The target was an OmpW family protein from unclassified Alphaproteobacteria.

Target sequence: MKKILLSAAVAALIPASAMAQDGMFKKSAGDILLRGRAVAVVPSEDADLTGAVTGNDMLSIDASVVPELDLTYFLTDNIAVEVIAAVTPHDVQGKKGTVNNADFGNVWLLPPTVTLQYHFDSIEQVAGISPYIGAGLNYTYFFAEDNWNQAVISDVDYGSSWGGALQAGVDIPLTANWALNLDVKKVWINSDVDVTLAGGAKVKADTDINPWLVGVGVGYKF

Starting binder sequence: SRKKMLKFMKDNLEFSLDFMKDYLKKHKDDDDEEIKELYKMVKADYKYTKEFLKEIKKEMKNDDDDAKELMYLFAIHLFLFMITVTFILAAAKR

The predicted pose of the binder on its target:
């Protein structure tokens, strides 16, 4: 445990030469931009149950706020590819009918997303901000399903998801290499959830998560 | 399930270790100052990822429970590895 935490301290020793450039923040072909964000992941959930319990829009999925790491590579001065990494925990509960207030536990999402982006030229009249839009693909792996009410539920299993993503954001230059970032994504994430009740009865949840990802962060351009 | 989760973590940590091991082998005696600094960073990440893999294997064997702590450690690993890959790519850009 202690030795693993030391890895974060070693990463903070990133060479100072990568941080000491003069000039303006300018996006150019071949540039690499690394961003860290705090991201609110806000589901637009709709889960339809079948089997031992039947009903539409039966589950609620809580939002979460997590750190996100973004690696962006510029193919041209205006076209870039972004890959994000994050893990997001979410609490799930019943929201109506037979399952109202039932505790379906929590689940962790690993939702890597790759987007292709167009970056507009910077707007000097507004602090040199550099807006962008993008679209891409998401794959979500669900893991660590846990902490359900064991008096009622014996197992919960989420299936993986493929979906699309749409994105808009802005970089706000601070120096030649540093920029603040604001980013919004809409990501389509759906899971077929298999729930086993304590008596062995089965429930299938066709779960739409489809979250908005709203982030604020800081980027460094190499 | 816990078993599925630990296997997923184990497989991902092994992938990360293989990637870093190949980098360390390829660049062990490189004289470029930037590459020498990057080598040190990759070696540190490799060392601590290897110890985390040992912890995961221990948890698979002993069936102890602190899934939340393991999730946080795994998230930290993903972020450190992404930073490592970023610096490898940035060095290759030059």
């Amino acid at each position: 445990m202690k030795k693993i935490l030391l890895s974060a301290a070693v990463a903070a020793l990133i060479p100072a030469s990568a941080m000491a450039q003069d000039g303006m923040f300018k996006k150019s072909a071949g540039d690499i931009l690394l961003r860290g964000r705090a991201v609110a992941v806000v589901p637009s959930e709709d889960a339809d149950l079948t089997g031992a319990v039947t009903g539409n829009d039966m589950l609620s999925i809580d939002a979460s706020v997590v750190p996100e790491l973004d690696l962006t590579y510029f193919l041209t001065d205006n076209i870039a590819v972004e890959v994000i990494a994050a893990v997001t925990p979410h609490d799930v509960q019943g929201k109506k009918g037979t399952v109202n207030n039932a505790d379906f536990g929590n689940v962790w999402l690993l939702p890597p997303t790759v987007t292709l982006q167009y970056h507009f030229d910077s707007i000097e009249q507004v602090a040199g901000i550099s807006p962008y839009i993008g679209a891409g693909l998401n794959y979500t792996y669900f893991f660590a399903e846990d902490n359900w009410n064991q008096a009622v539920i014996s197992d919960v299993d989420y299936g993986s998801s493929w979906g699309g993503a749409l994105q808009a954001g802005v970089d706000i230059p601070l120096t030649a290499n540093w920029a603040l970032n604001l980013d919004v994504k809409k990501v389509w994430i759906n899971s077929d959830v298999d729930v086993t009740l304590a008596g062995g009865a089965k429930v299938k949840a066709d779960t739409d998560i489809n979250p908005w990802l709203v982030g604020v962060g800081v980027g460094y351009k190499f | 399930s816990r078993k599925k989760m630990l296997k997923f973590m184990k497989d991902n940590l092994e992938f990360s270790l293989d990637f870093m091991k190949d980098y360390l082998k390829k660049h062990k005696d490189d004289d470029d100052e930037e590459i020498k600094e990057l080598y040190k960073m990759v070696k540190a990440d490799y060392k601590y990822t290897k110890e985390f893999l040992k912890e995961i294997k221990k948890e698979m064997k002993n069936d102890d429970d602190d899934a939340k702590e393991l999730m946080y450690l795994f998230a930290i690993h993903l972020f450190l590895f992404m930073i490592t890959v970023t610096f490898i790519l940035a060095a290759a850009k030059r």

All structures and effects reported here were computed, and none was measured in a laboratory.

The first design changed phenylalanine 79 to tyrosine in the binder's third helix, where Phe79 had rested against target Pro67. When this mutation was introduced, predicted binding improved, and the design became the template. Tyr79 kept the Pro67 contact, formed a hydrogen bond to that residue's backbone and also reached target Leu69 and Ala86. The hydroxyl probably anchored the ring without sacrificing its nonpolar packing.

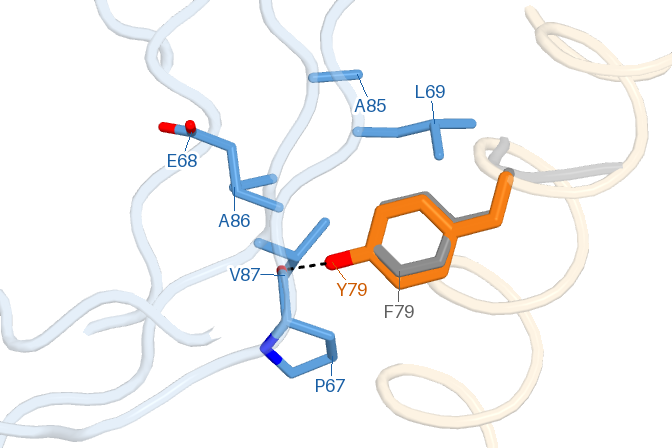
Phenylalanine 79 to tyrosine near target Pro67, Leu69 and Ala86, with the old side chain in gray, the new one in orange and target residues in blue. In every panel, a dashed line is a polar contact in that particular model; the text goes by what most predictions agree on, which may be fewer bonds.

The next design changed phenylalanine 8 to tryptophan in the first helix. Phe8 had lain against target Leu110, Tyr141 and Phe143. Introducing tryptophan lowered the predicted affinity, so the template was kept. Trp8 still touched Leu110 and Phe143 but lost Tyr141, suggesting that the larger ring fitted this hydrophobic patch less well.

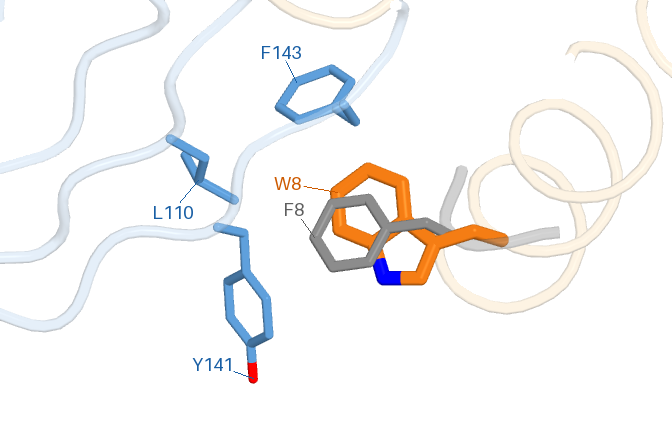
Phenylalanine 8 to tryptophan, with target Leu110, Tyr141 and Phe143.

Alanine 90 to proline altered a residue near the end of the third helix that had contacted the target's terminal Phe222. The variant was predicted to associate far less readily than the template and was dropped. It could not be placed on the target with confidence. Proline lacks the backbone amide hydrogen that a helix needs, so it may have distorted this end of the binding surface.

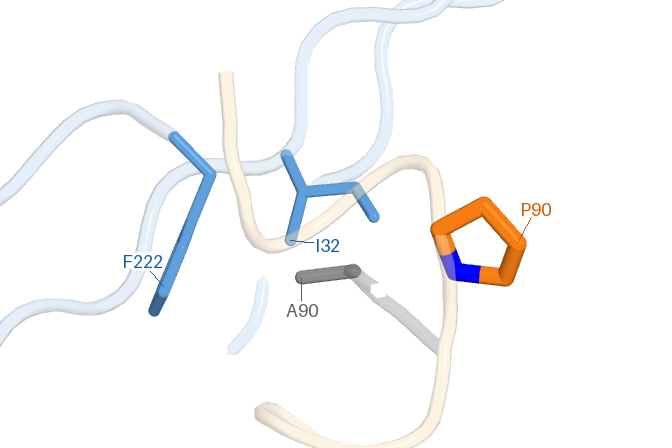
Alanine 90 to proline, overlaid on the template's pose, with target Ile32 and Phe222.

Methionine 82 to threonine shortened a third-helix side chain that had stretched across Leu69, Asp70 and Leu71 on a target strand. Carrying threonine, the binder was expected to bind about as well as the template, which remained in place. Thr82 touched only Leu69, while binder Leu73 gained a contact with target Met1. Either methionine's longer reach contributed little or the new contact offset its loss.

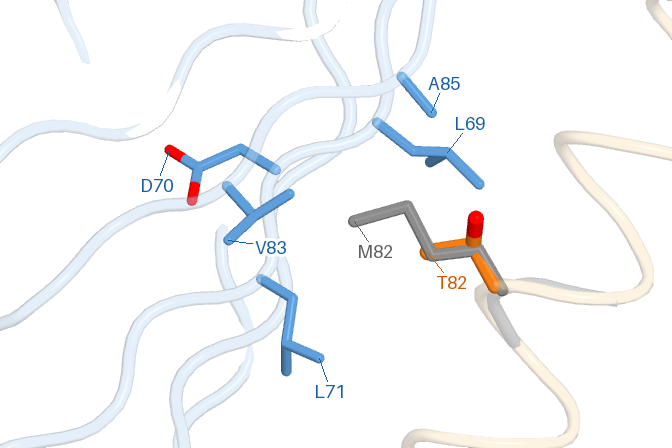
Methionine 82 to threonine, with target Leu69, Asp70, Leu71, Val83 and Ala85.

Leucine 70 to arginine introduced a charge at a third-helix position that had no consistent contact with the target. The prediction was a much worse binder, and the mutation was discarded. No reliable pose emerged, and the contacts did not explain why. One possibility is that Leu70 supported the binder's own fold.

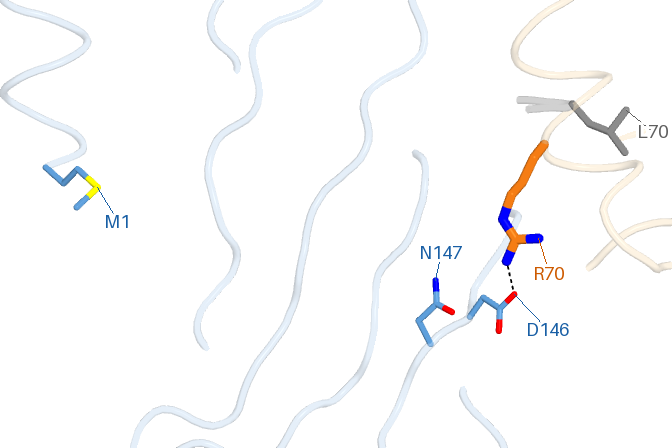
Leucine 70 to arginine, with target Met1, Asp146 and Asn147.

Alanine 90 to serine added a hydroxyl to the small side chain that sat against target Phe222. With this mutation in the template, modelled binding weakened, and alanine was retained. Ser90 still touched Phe222. Serine is more polar than alanine and less favorable in a helix, so this result and the proline result both suggested a need for a nonpolar, helix-forming residue.

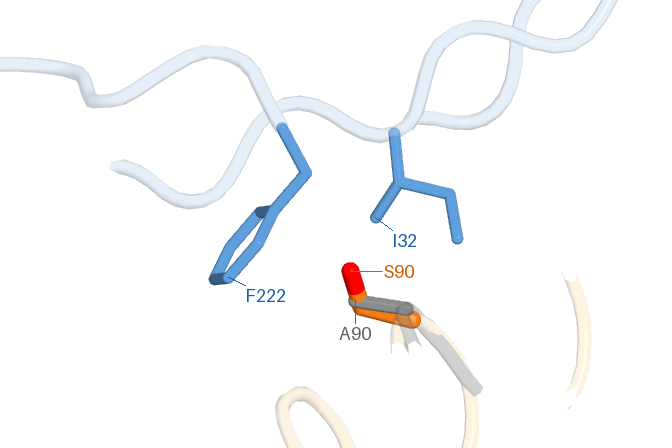
Alanine 90 to serine, with target Ile32 and Phe222.

Alanine 75 to isoleucine enlarged a residue in the middle of the third helix that had met Val87 in a target loop. The mutation reduced the computed affinity and was not carried forward. Ile75 touched target Trp108 as well as Val87, but the binder shifted on the target and its Ile83 lost contact with target Leu69. The added bulk probably pushed the helix out of position.

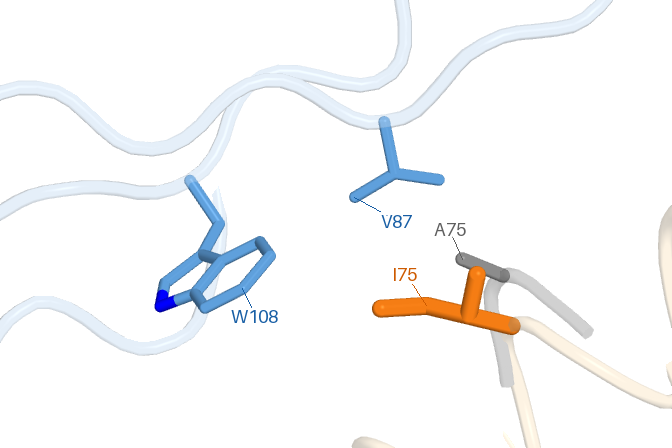
Alanine 75 to isoleucine, with target Val87 and Trp108.

Alanine 75 to methionine placed a flexible, unbranched side chain at the same site against target Val87. This variant was predicted to bind less readily than the template and was set aside. Met75 contacted Val87 and gained no further partner. Since both larger residues fared worse, size seemed a likelier cause than branching.

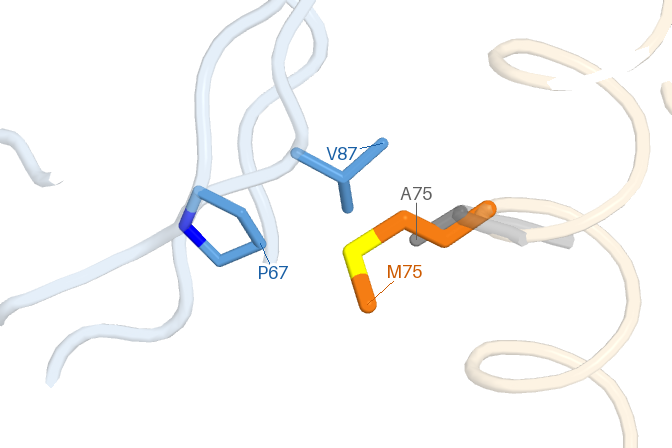
Alanine 75 to methionine, with target Pro67 and Val87.

Leucine 89 to arginine replaced a third-helix residue that had only grazed target Ile32 and Leu71. With arginine, the design was expected to be a far weaker binder, and the template stood. Its position on the target was left uncertain. A charged group beside these nonpolar strand residues would probably be costly, even though the leucine had made little direct contact.

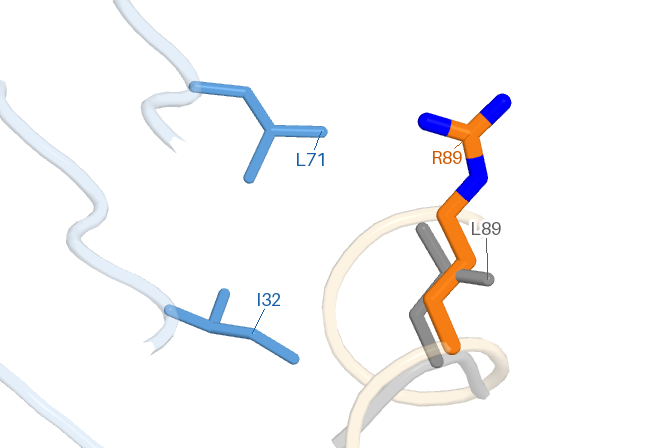
Leucine 89 to arginine, overlaid on the template's pose, with target Ile32 and Leu71.

Lysine 68 to histidine changed a residue early in the third helix that had lightly brushed target Trp108 and Glu145. The result was a much better predicted binder, which became the new template with both Tyr79 and His68. The histidine packed against Trp108 and formed a hydrogen bond to Glu145, and binder Leu73 gained a contact with target Met1. A compact, polar ring could apparently satisfy an aromatic and an acidic neighbor together, which the flexible lysine had not done.

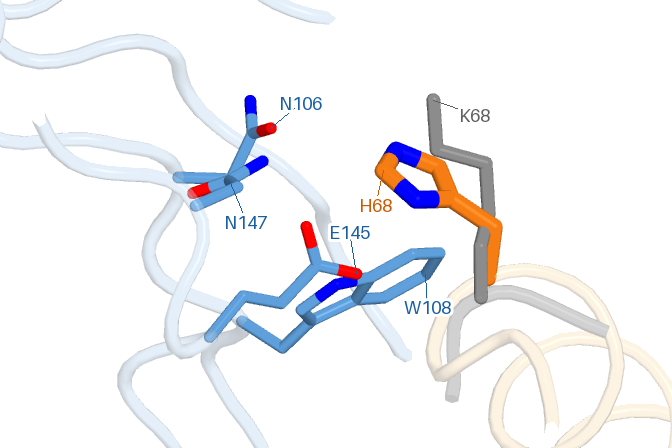
Lysine 68 to histidine, with target Asn106, Trp108, Glu145 and Asn147.

Glutamate 51 to asparagine removed a charge from the second helix, where Glu51 had leaned on Ile4 in the target's N-terminal helix. When it was introduced, predicted binding was essentially unchanged, and the mutation was not adopted. Asn51 had no lasting target contact, but binder Met41 picked up target Leu13, and binder Tyr48 and Ile76 picked up target Leu6. This region seemed able to trade one set of contacts for another at little cost.

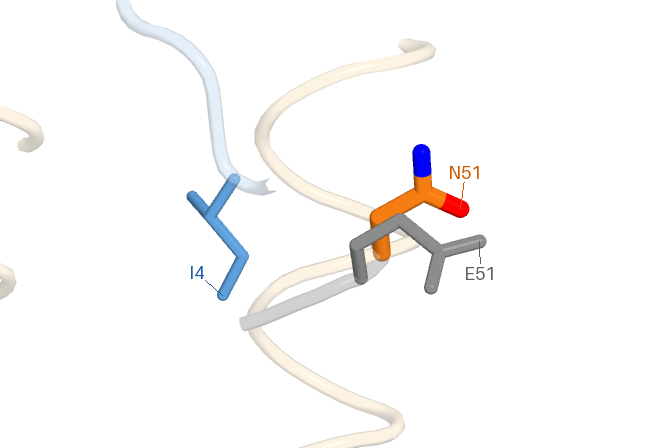
Glutamate 51 to asparagine, with target Ile4.

Tyrosine 79 to leucine replaced the third-helix residue that had hydrogen-bonded to the backbone of target Pro67 and lain against Pro67, Leu69 and Ala86. Introducing leucine sharply lowered the predicted affinity, so tyrosine stayed. The variant had no dependable pose. Leucine has neither an aromatic ring nor a hydrogen-bond donor in its side chain, and hydrophobicity alone appeared insufficient here.

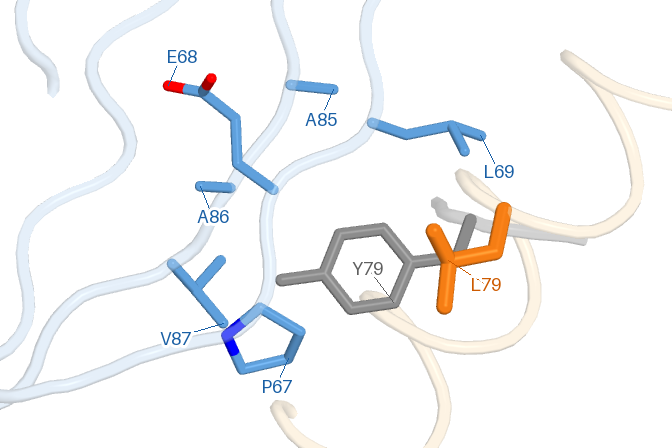
Tyrosine 79 to leucine, with target Pro67, Leu69 and Ala86.

Alanine 67 to isoleucine enlarged a residue near the start of the third helix that had touched Glu145 in a target loop. The variant was modelled to associate about as readily as the template and did not replace it. Ile67 kept the Glu145 contact, and binder Tyr79 additionally reached target Ala85. There appeared to be room for bulk here, but a larger nonpolar group had little to gain from an acidic neighbor.

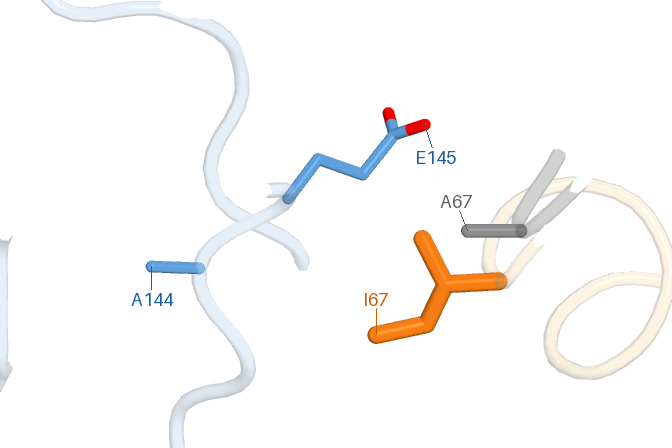
Alanine 67 to isoleucine, with target Ala144 and Glu145.

Tyrosine 79 to glutamine substituted a flexible amide for the phenol ring that had engaged target Pro67, Leu69 and Ala86. Carrying glutamine, the design was predicted to be a weaker binder than the template and was not kept. Gln79 preserved the hydrogen bond to the Pro67 backbone and the Leu69 contact, but no longer packed against Pro67 or Ala86. Its loss was milder than that of leucine, suggesting that the hydrogen bond helped and worked best when combined with a ring.

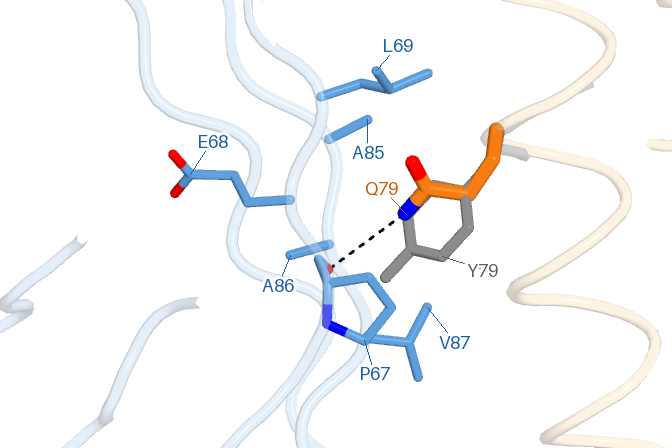
Tyrosine 79 to glutamine, with target Pro67, Leu69 and Ala86.

Serine 1 to tryptophan put a large ring at the binder's N-terminus, where Ser1 had made only marginal contact with target Ala144 and Asp146. The prediction was much poorer binding, and the template was retained. Trp1 did settle against target Ala144 and Glu145, so the contacts offered no clear reason for so large a loss.

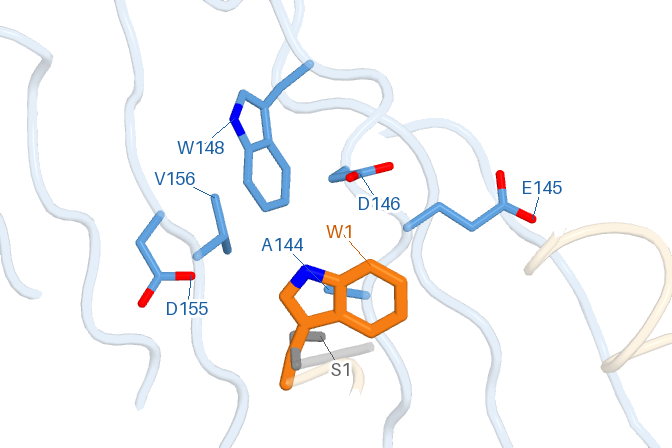
Serine 1 to tryptophan, with target Ala144, Glu145 and Asp146.

The best design overall combined phenylalanine 79 to tyrosine with lysine 68 to histidine. It was predicted to bind far better than the starting binder, and its interface was modelled with confidence.

Final binder sequence: SRKKMLKFMKDNLEFSLDFMKDYLKKHKDDDDEEIKELYKMVKADYKYTKEFLKEIKKEMKNDDDDAHELMYLFAIHLYLFMITVTFILAAAKR

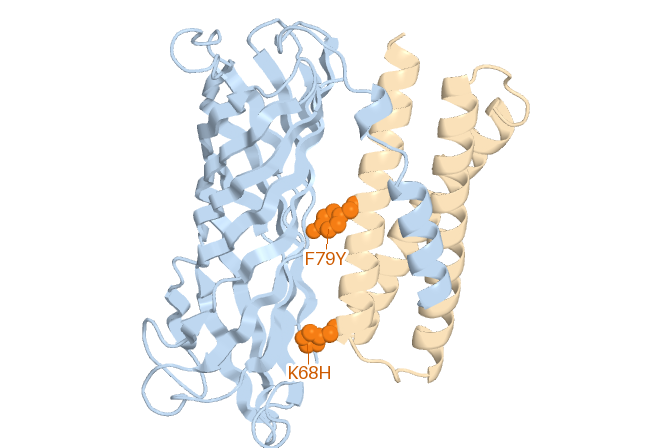
The whole final complex, with the target in pale blue, the binder in pale orange and the side chains that differ from the start as orange spheres.

The predictions favored a binder whose third helix lay across the target's largely nonpolar strands and carried rings able to both pack and hydrogen-bond. Binder position 79 was best served by tyrosine, which covered target Pro67, Leu69 and Ala86 while bonding to the Pro67 backbone. Position 68 favored histidine over lysine against target Trp108 and Glu145. Phenylalanine suited position 8 against target Leu110, Tyr141 and Phe143, and alanine suited positions 75 and 90, facing target Val87 and Phe222.

Other modelled contacts were not tested by mutation. They included binder Met71 and Tyr72 on target Trp108, binder Thr86 and Phe87 on target Phe222, and a salt bridge from binder Lys93 to target Asp31. Binder positions 51, 67 and 82 each tolerated the substitution tried.

The predictions argued against extra bulk at binder positions 1, 8 and 75, proline or serine at 90, leucine or glutamine at 79, and arginine in place of the leucines at 70 and 89, even though those leucines made little or no contact with the target.